Minibinder variants against a pentapeptide repeat-containing protein

The target was a pentapeptide repeat-containing protein, or possibly one domain of it, with the sequence: MITIFFETGEELDLPLDNFAKSNLSGLELHRAIFDGLDLSEADFTASNLRNASFNHALLGGAVMNSAALMNASFVDAIMKGVKLVDAMAAYADFSGADLSMASLKNADIGGSNFINSNLRDVNIDVARIDGAVFRGAIYNDRTIWPKGFIPENFGAIKG

Its site lay mostly on loops and was addressed by a 91-residue minibinder with the starting sequence: MSKRSKFLRRVVKRKVLKEHRRMGITEKDFLAQGIDVSELVNQVDLDPDHGITVQDLINVIVAILKSIGEVDEEALRERLEADFEDDDDFN

Predicted starting complex, target first:
Amino acid sequence: MITIFFETGEELDLPLDNFAKSNLSGLELHRAIFDGLDLSEADFTASNLRNASFNHALLGGAVMNSAALMNASFVDAIMKGVKLVDAMAAYADFSGADLSMASLKNADIGGSNFINSNLRDVNIDVARIDGAVFRGAIYNDRTIWPKGFIPENFGAIKG
Amino acid sequence: MSKRSKFLRRVVKRKVLKEHRRMGITEKDFLAQGIDVSELVNQVDLDPDHGITVQDLINVIVAILKSIGEVDEEALRERLEADFEDDDDFN
């Protein structure tokens, strides 16, 4: 049995042994609190995660394709190789996150925060990027940006 | 403090800190300067029995941010209005 806690003070019990590698797809998880949890390889495909918190969580290899992540928080999360294809992550906070090798292809990251994030080897060829902030974000020659986007004009650093 | 009041305070604090993180400023940085965001939020009347609206929440967040430093208030209000509009608990 695992328990998901919400910002409202509500709880959801699930008949699962672990958060890691769990199937959490298609669920209503608005304002869920996953801070500090090991969610490695968990499947959140198409879940409603608006306003959810993953601060300091381990999300290596997790799948969040097509998830609703508006206003979600990933502050200092370890998210190597995470899949965020088609995710709706406008105004999400990825500050300090390790997103190395992640895919955000076709995601909406309008207004989101990537300050001091690790974007090495990331596919960040997103559908919407206006208003996103990248001060101190680290990228490399393998990072894929939208056509015409010049990351150093937005404070990202090649390394 | 009521369950709803505690929830509103968590939301206000989270949004205040989110705005500062866009500037590269963390809660730890504030604490090092003697600024306790939780305490600032606790000083505001967020009793749901007093008819707290979304606009009241926005006004509180803006006031706290202005008390800490300079803000582009028009841009800030626009972001906050969009934020709450997408929030099922307030819309």

The site combined charged target residues (Glu7, Arg31, Arg50, Asp93) with the amides of Asn51 and Asn71 and the packing surfaces of Met70 and Tyr91. The binder faced it with helix 1, helix 5 and the C-terminal loop. All structures and binding effects described here were computed, not measured. Each variant was made from the best design so far, the template, and compared with it.

Mutating aspartate 86 to tyrosine in helix 5 gave a better predicted binder, which became the template. The aspartate had rested against target Met70, whereas the ring reached both Met70 and Tyr91, probably covering more nonpolar surface. Binder Ala82 also settled against Tyr91.

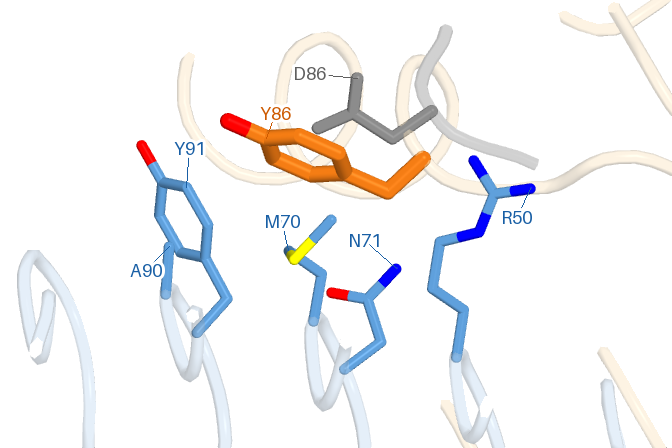
Aspartate 86 (gray) to tyrosine (orange), with target residues including Met70, Asn71 and Tyr91 in blue. Dashes in these pictures mark polar contacts in a single prediction; only those that persist from model to model count as bonds in the text.

Lysine 3 to glutamate, combined with glycine 24 to lysine, greatly decreased predicted affinity. Position 3 in helix 1 lost a faint contact with target Thr8, and loop position 24 grazed target Arg135 instead of Ile115. Binder Arg21 lost its backbone hydrogen bond to target Asn113. Altered charge or loss of glycine's flexibility may have mattered, but neither mutation was tested alone.

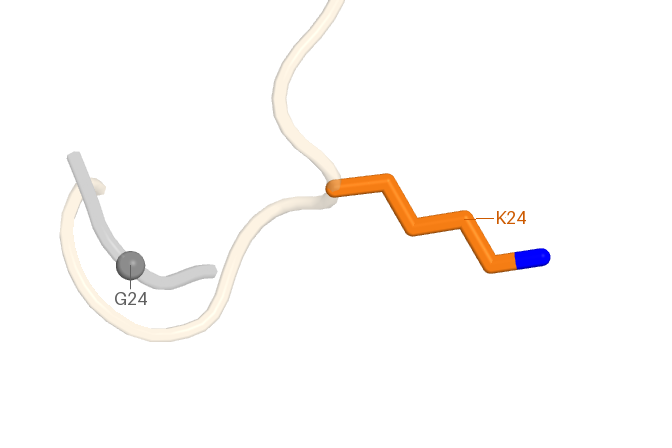
Glycine 24 to lysine, with the old binder laid onto the new pose.

With phenylalanine 7 changed to asparagine, the variant underperformed severely in silico. This helix 1 ring had packed against target Glu7, Thr8 and Arg31. Asparagine only brushed the first two, and seemed too small and polar to replace it.

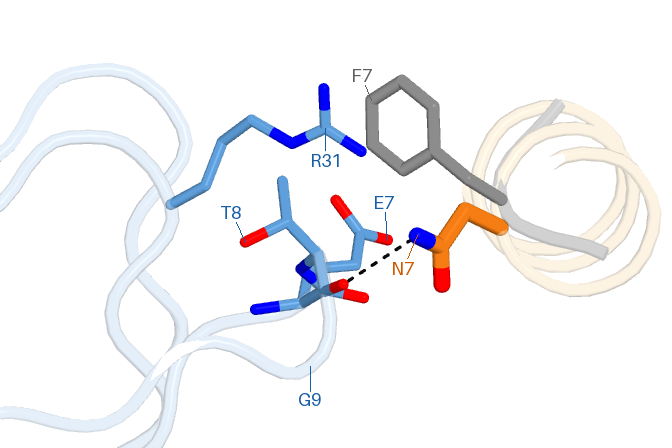
Phenylalanine 7 to asparagine, beside target Glu7, Thr8 and Arg31.

Arginine 22 to leucine, also in helix 1, was inferior by the score. Leucine lay against target Asn113 but could not reproduce arginine's hydrogen bonds to the backbone of target Gly111 and Gly131, suggesting that this spot favored a hydrogen-bond donor.

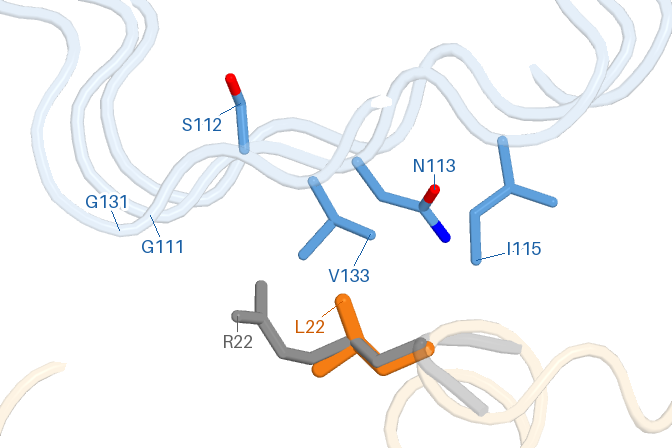
Arginine 22 to leucine, near target Gly111, Asn113 and Gly131.

Changing arginine 10 to lysine left predicted affinity about the same, and the template was retained. In helix 1, a hydrogen bond to the backbone of target Glu7 gave way to packing against that residue, so the bond appeared dispensable.

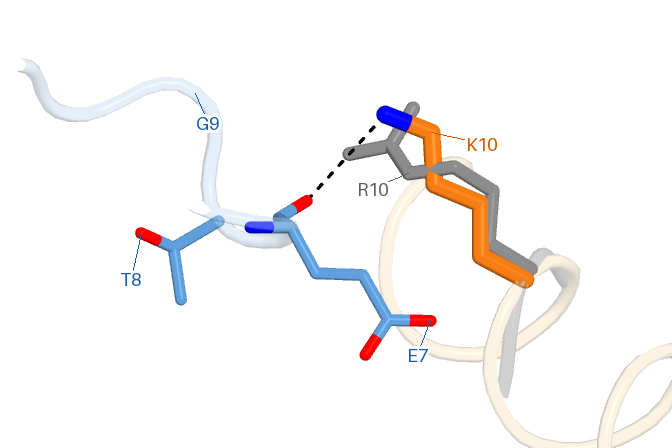
Arginine 10 to lysine, with target Glu7, Thr8 and Gly9.

Phenylalanine 7 to valine together with aspartate 89 to tyrosine produced a poorer predicted binder. Valine kept only target Thr8 among the ring's partners, while in the terminal loop Tyr89 replaced a salt bridge to target Arg31 with packing. Either loss could have contributed.

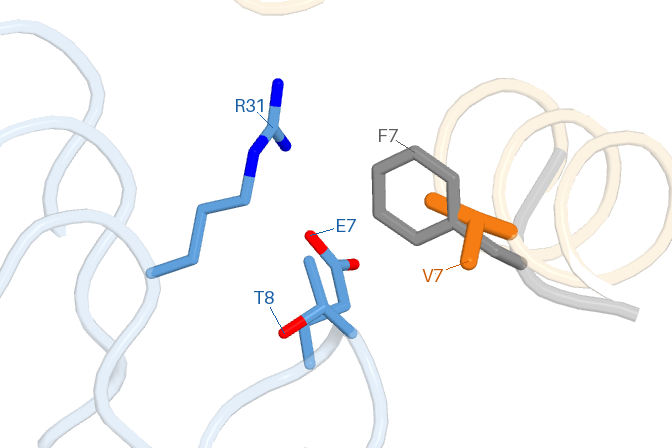
Phenylalanine 7 to valine, beside target Glu7, Thr8 and Arg31.

The tyrosine 86 to proline variant was far inferior by the score. Packing against target Met70 and Tyr91 disappeared, as did the salt bridge from binder Asp87 to target Arg31. Proline lacks a backbone amide hydrogen and may also have distorted helix 5. New polar contacts from binder Glu85 evidently did not compensate.

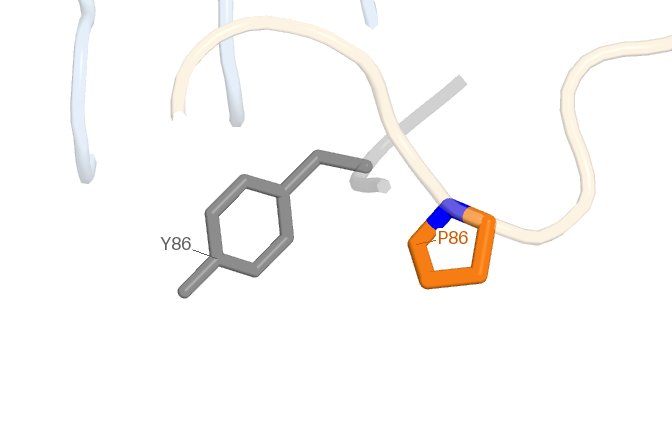
Tyrosine 86 to proline, with the old binder superimposed on the new pose.

Mutation of lysine 18 to valine sharply decreased predicted affinity. The lysine had reached from helix 1 to hydrogen-bond with target Asn71 and the backbone of Tyr91, which a short nonpolar side chain cannot do. The variant could not be placed reliably on the target, so this explanation remained tentative.

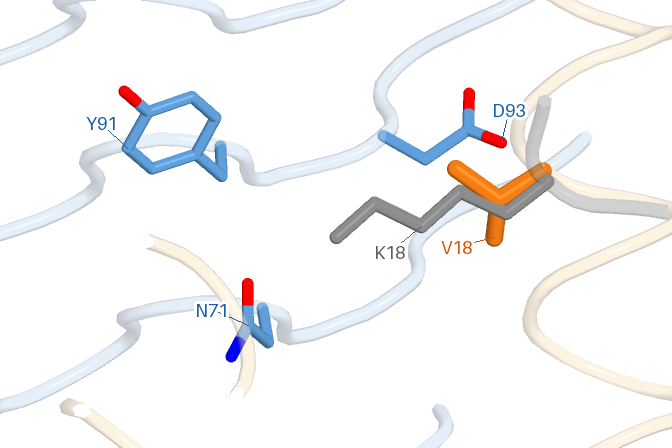
Lysine 18 to valine, with target Asn71, Tyr91 and Asp93.

A variant pairing alanine 82 to serine with aspartate 87 to leucine underperformed in silico. Position 82 lost contact with target Tyr91, and Leu87 gave up the salt bridge to target Arg31 to lie against Asn71 and Tyr91. Binder Tyr86 lost its packing as well, suggesting that the pair had rearranged the end of helix 5.

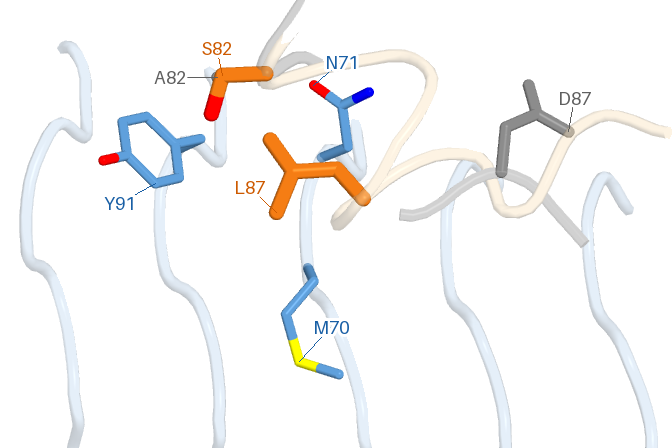
Alanine 82 to serine and aspartate 87 to leucine near target Met70, Asn71 and Tyr91, with the old binder overlaid on the new pose.

Aspartate 83 to glutamine in helix 5 increased predicted affinity and was carried forward. Glutamine kept the backbone hydrogen bond and packing with target Asn71, lost the side-chain hydrogen bond, and added packing against target Tyr91. A longer, neutral side chain plausibly suited that aromatic neighbor. Elsewhere, binder Arg14 gained a hydrogen bond to the backbone of target Asn51, while binder Lys18 lost its bond to Asn71.

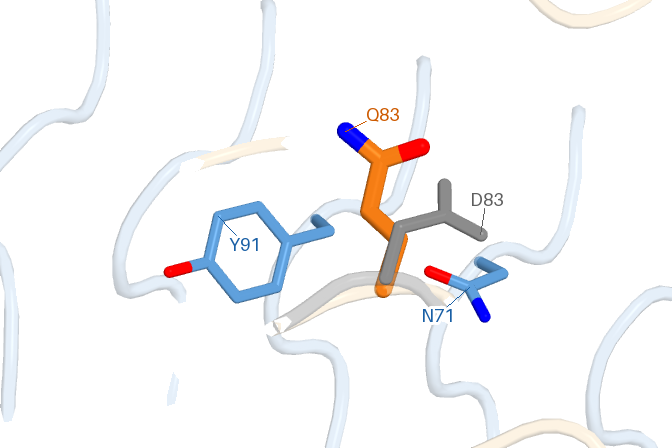
Aspartate 83 to glutamine, beside target Asn71 and Tyr91.

Arginine 79 to lysine plus aspartate 89 to glycine was inferior by the score. Position 79 in helix 5 lost a marginal contact with target Tyr91, and glycine could not maintain the salt bridge to target Arg31. The missing bridge seemed the likelier cause, although the effects were not separated.

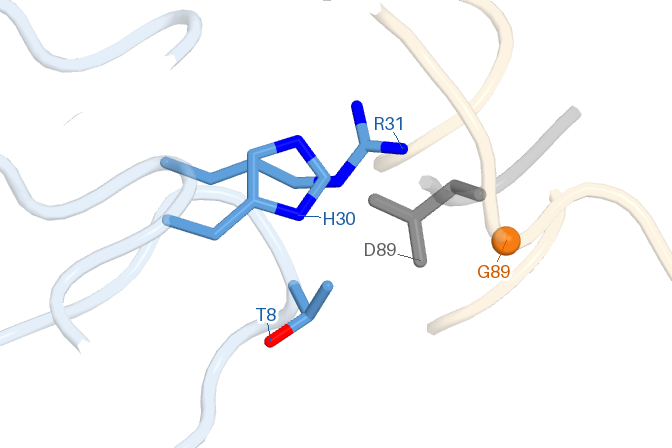
Aspartate 89 to glycine, with target Thr8, His30 and Arg31.

With arginine 10 changed to leucine and aspartate 88 to methionine, the variant roughly matched the template in silico and was not adopted. Leucine, like lysine earlier, packed against target Glu7. Met88 exchanged a salt bridge to target Arg50 for packing against His30 and Arg50 and a backbone hydrogen bond to His30, perhaps an even trade.

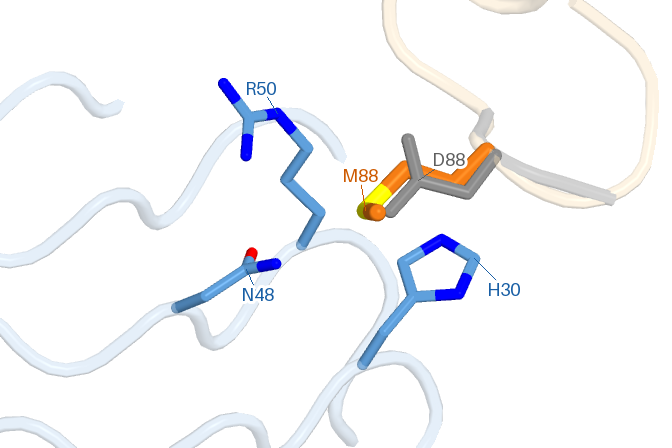
Aspartate 88 to methionine, near target His30, Asn48 and Arg50.

Methionine 23 to arginine made little difference to predicted affinity, and the template stood. The methionine in helix 1 had only skimmed target Ile115 and Arg135. Arginine made a backbone hydrogen bond to Arg135, but its side chain apparently added little.

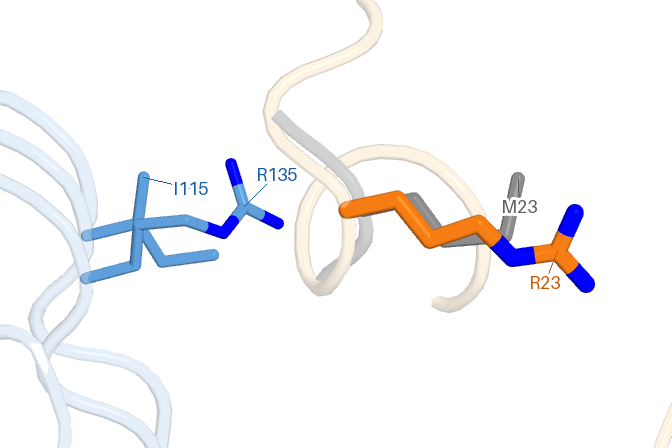
Methionine 23 to arginine, with target Ile115 and Arg135.

Phenylalanine 30 to leucine with phenylalanine 90 to isoleucine outperformed the template in silico and replaced it. Direct contacts did not explain this: both before and after, position 30 in helix 2 had no stable target contact and loop position 90 only grazed target Arg31. The effect may have been indirect, since binder Tyr86 gained a backbone hydrogen bond to target Asn51, and binder Asp87 gained hydrogen bonds to Asn51 and Asn71.

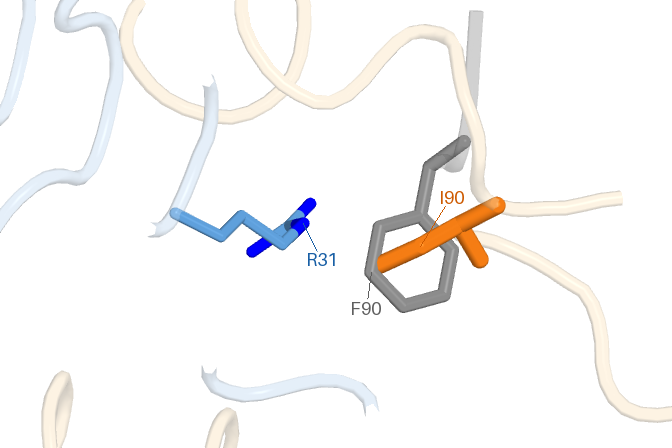
Phenylalanine 90 to isoleucine, beside target Arg31.

Changing glutamine 83 to tyrosine gave a poorer predicted binder. The ring kept the contact with target Tyr91 and the backbone hydrogen bond to target Asn71, but no longer packed against Asn71, which also lost its bond to binder Asp87. Tyrosine may have been too bulky to fit both neighbors.

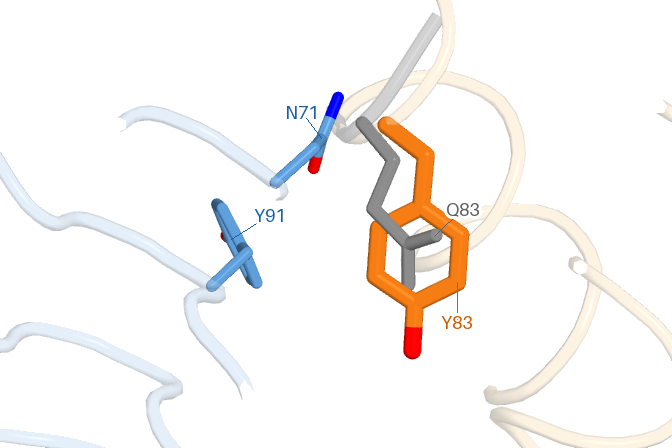
Glutamine 83 to tyrosine, with target Asn71 and Tyr91.

Phenylalanine 7 to isoleucine decreased predicted affinity. Like valine, isoleucine packed against target Thr8 but not Glu7 or Arg31. Taken with the asparagine variant, this suggested that hydrophobicity helped but that the ring's breadth mattered too.

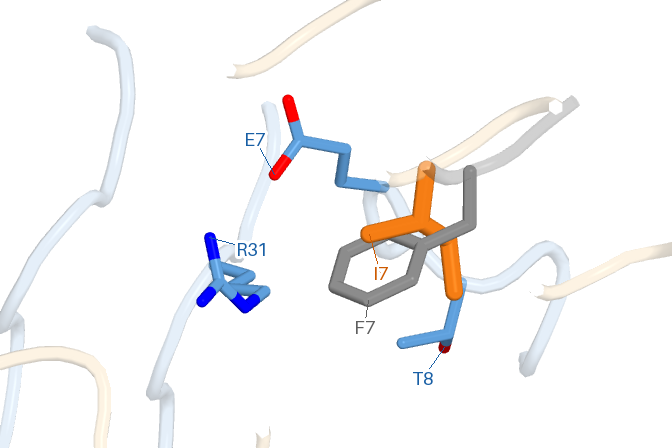
Phenylalanine 7 to isoleucine, beside target Glu7, Thr8 and Arg31.

The best design carried phenylalanine 30 to leucine, aspartate 83 to glutamine, aspartate 86 to tyrosine and phenylalanine 90 to isoleucine. It was a far better predicted binder than the starting design, with a confidently modelled interface.

Its sequence was: MSKRSKFLRRVVKRKVLKEHRRMGITEKDLLAQGIDVSELVNQVDLDPDHGITVQDLINVIVAILKSIGEVDEEALRERLEAQFEYDDDIN

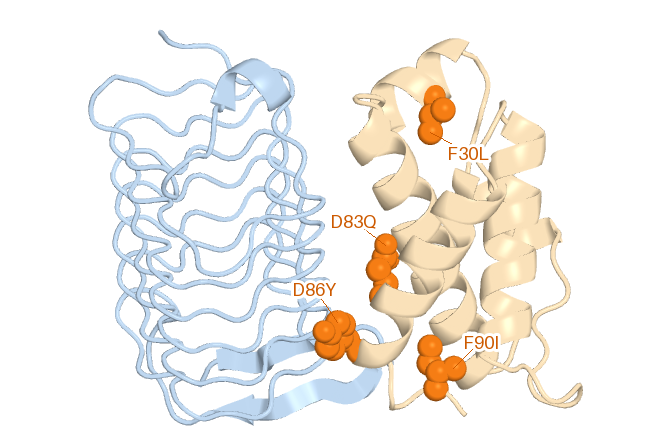
The final complex, with the target pale blue, the binder pale orange and side chains that differ from the start as orange spheres.

On binder helix 1, the predictions favored an aromatic ring at position 7 against target Glu7, Thr8 and Arg31, and long hydrogen-bond donors at 18 and 22 to reach the target backbone. Binder Arg14 and Arg21 formed salt bridges with target Glu7 and Asp93 but were never varied. On helix 5, the predictions favored glutamine at 83 and tyrosine at 86 around target Met70, Asn71 and Tyr91. Aspartates at 87 and 89 appeared to suit target Arg31, although that evidence came from paired mutations, as did the support for Leu30 and Ile90. Binder positions 10, 23 and 88 tolerated the replacements tried. The predictions disfavored smaller side chains at 7, aliphatic ones at 18 and 22, tyrosine at 83 and proline at 86.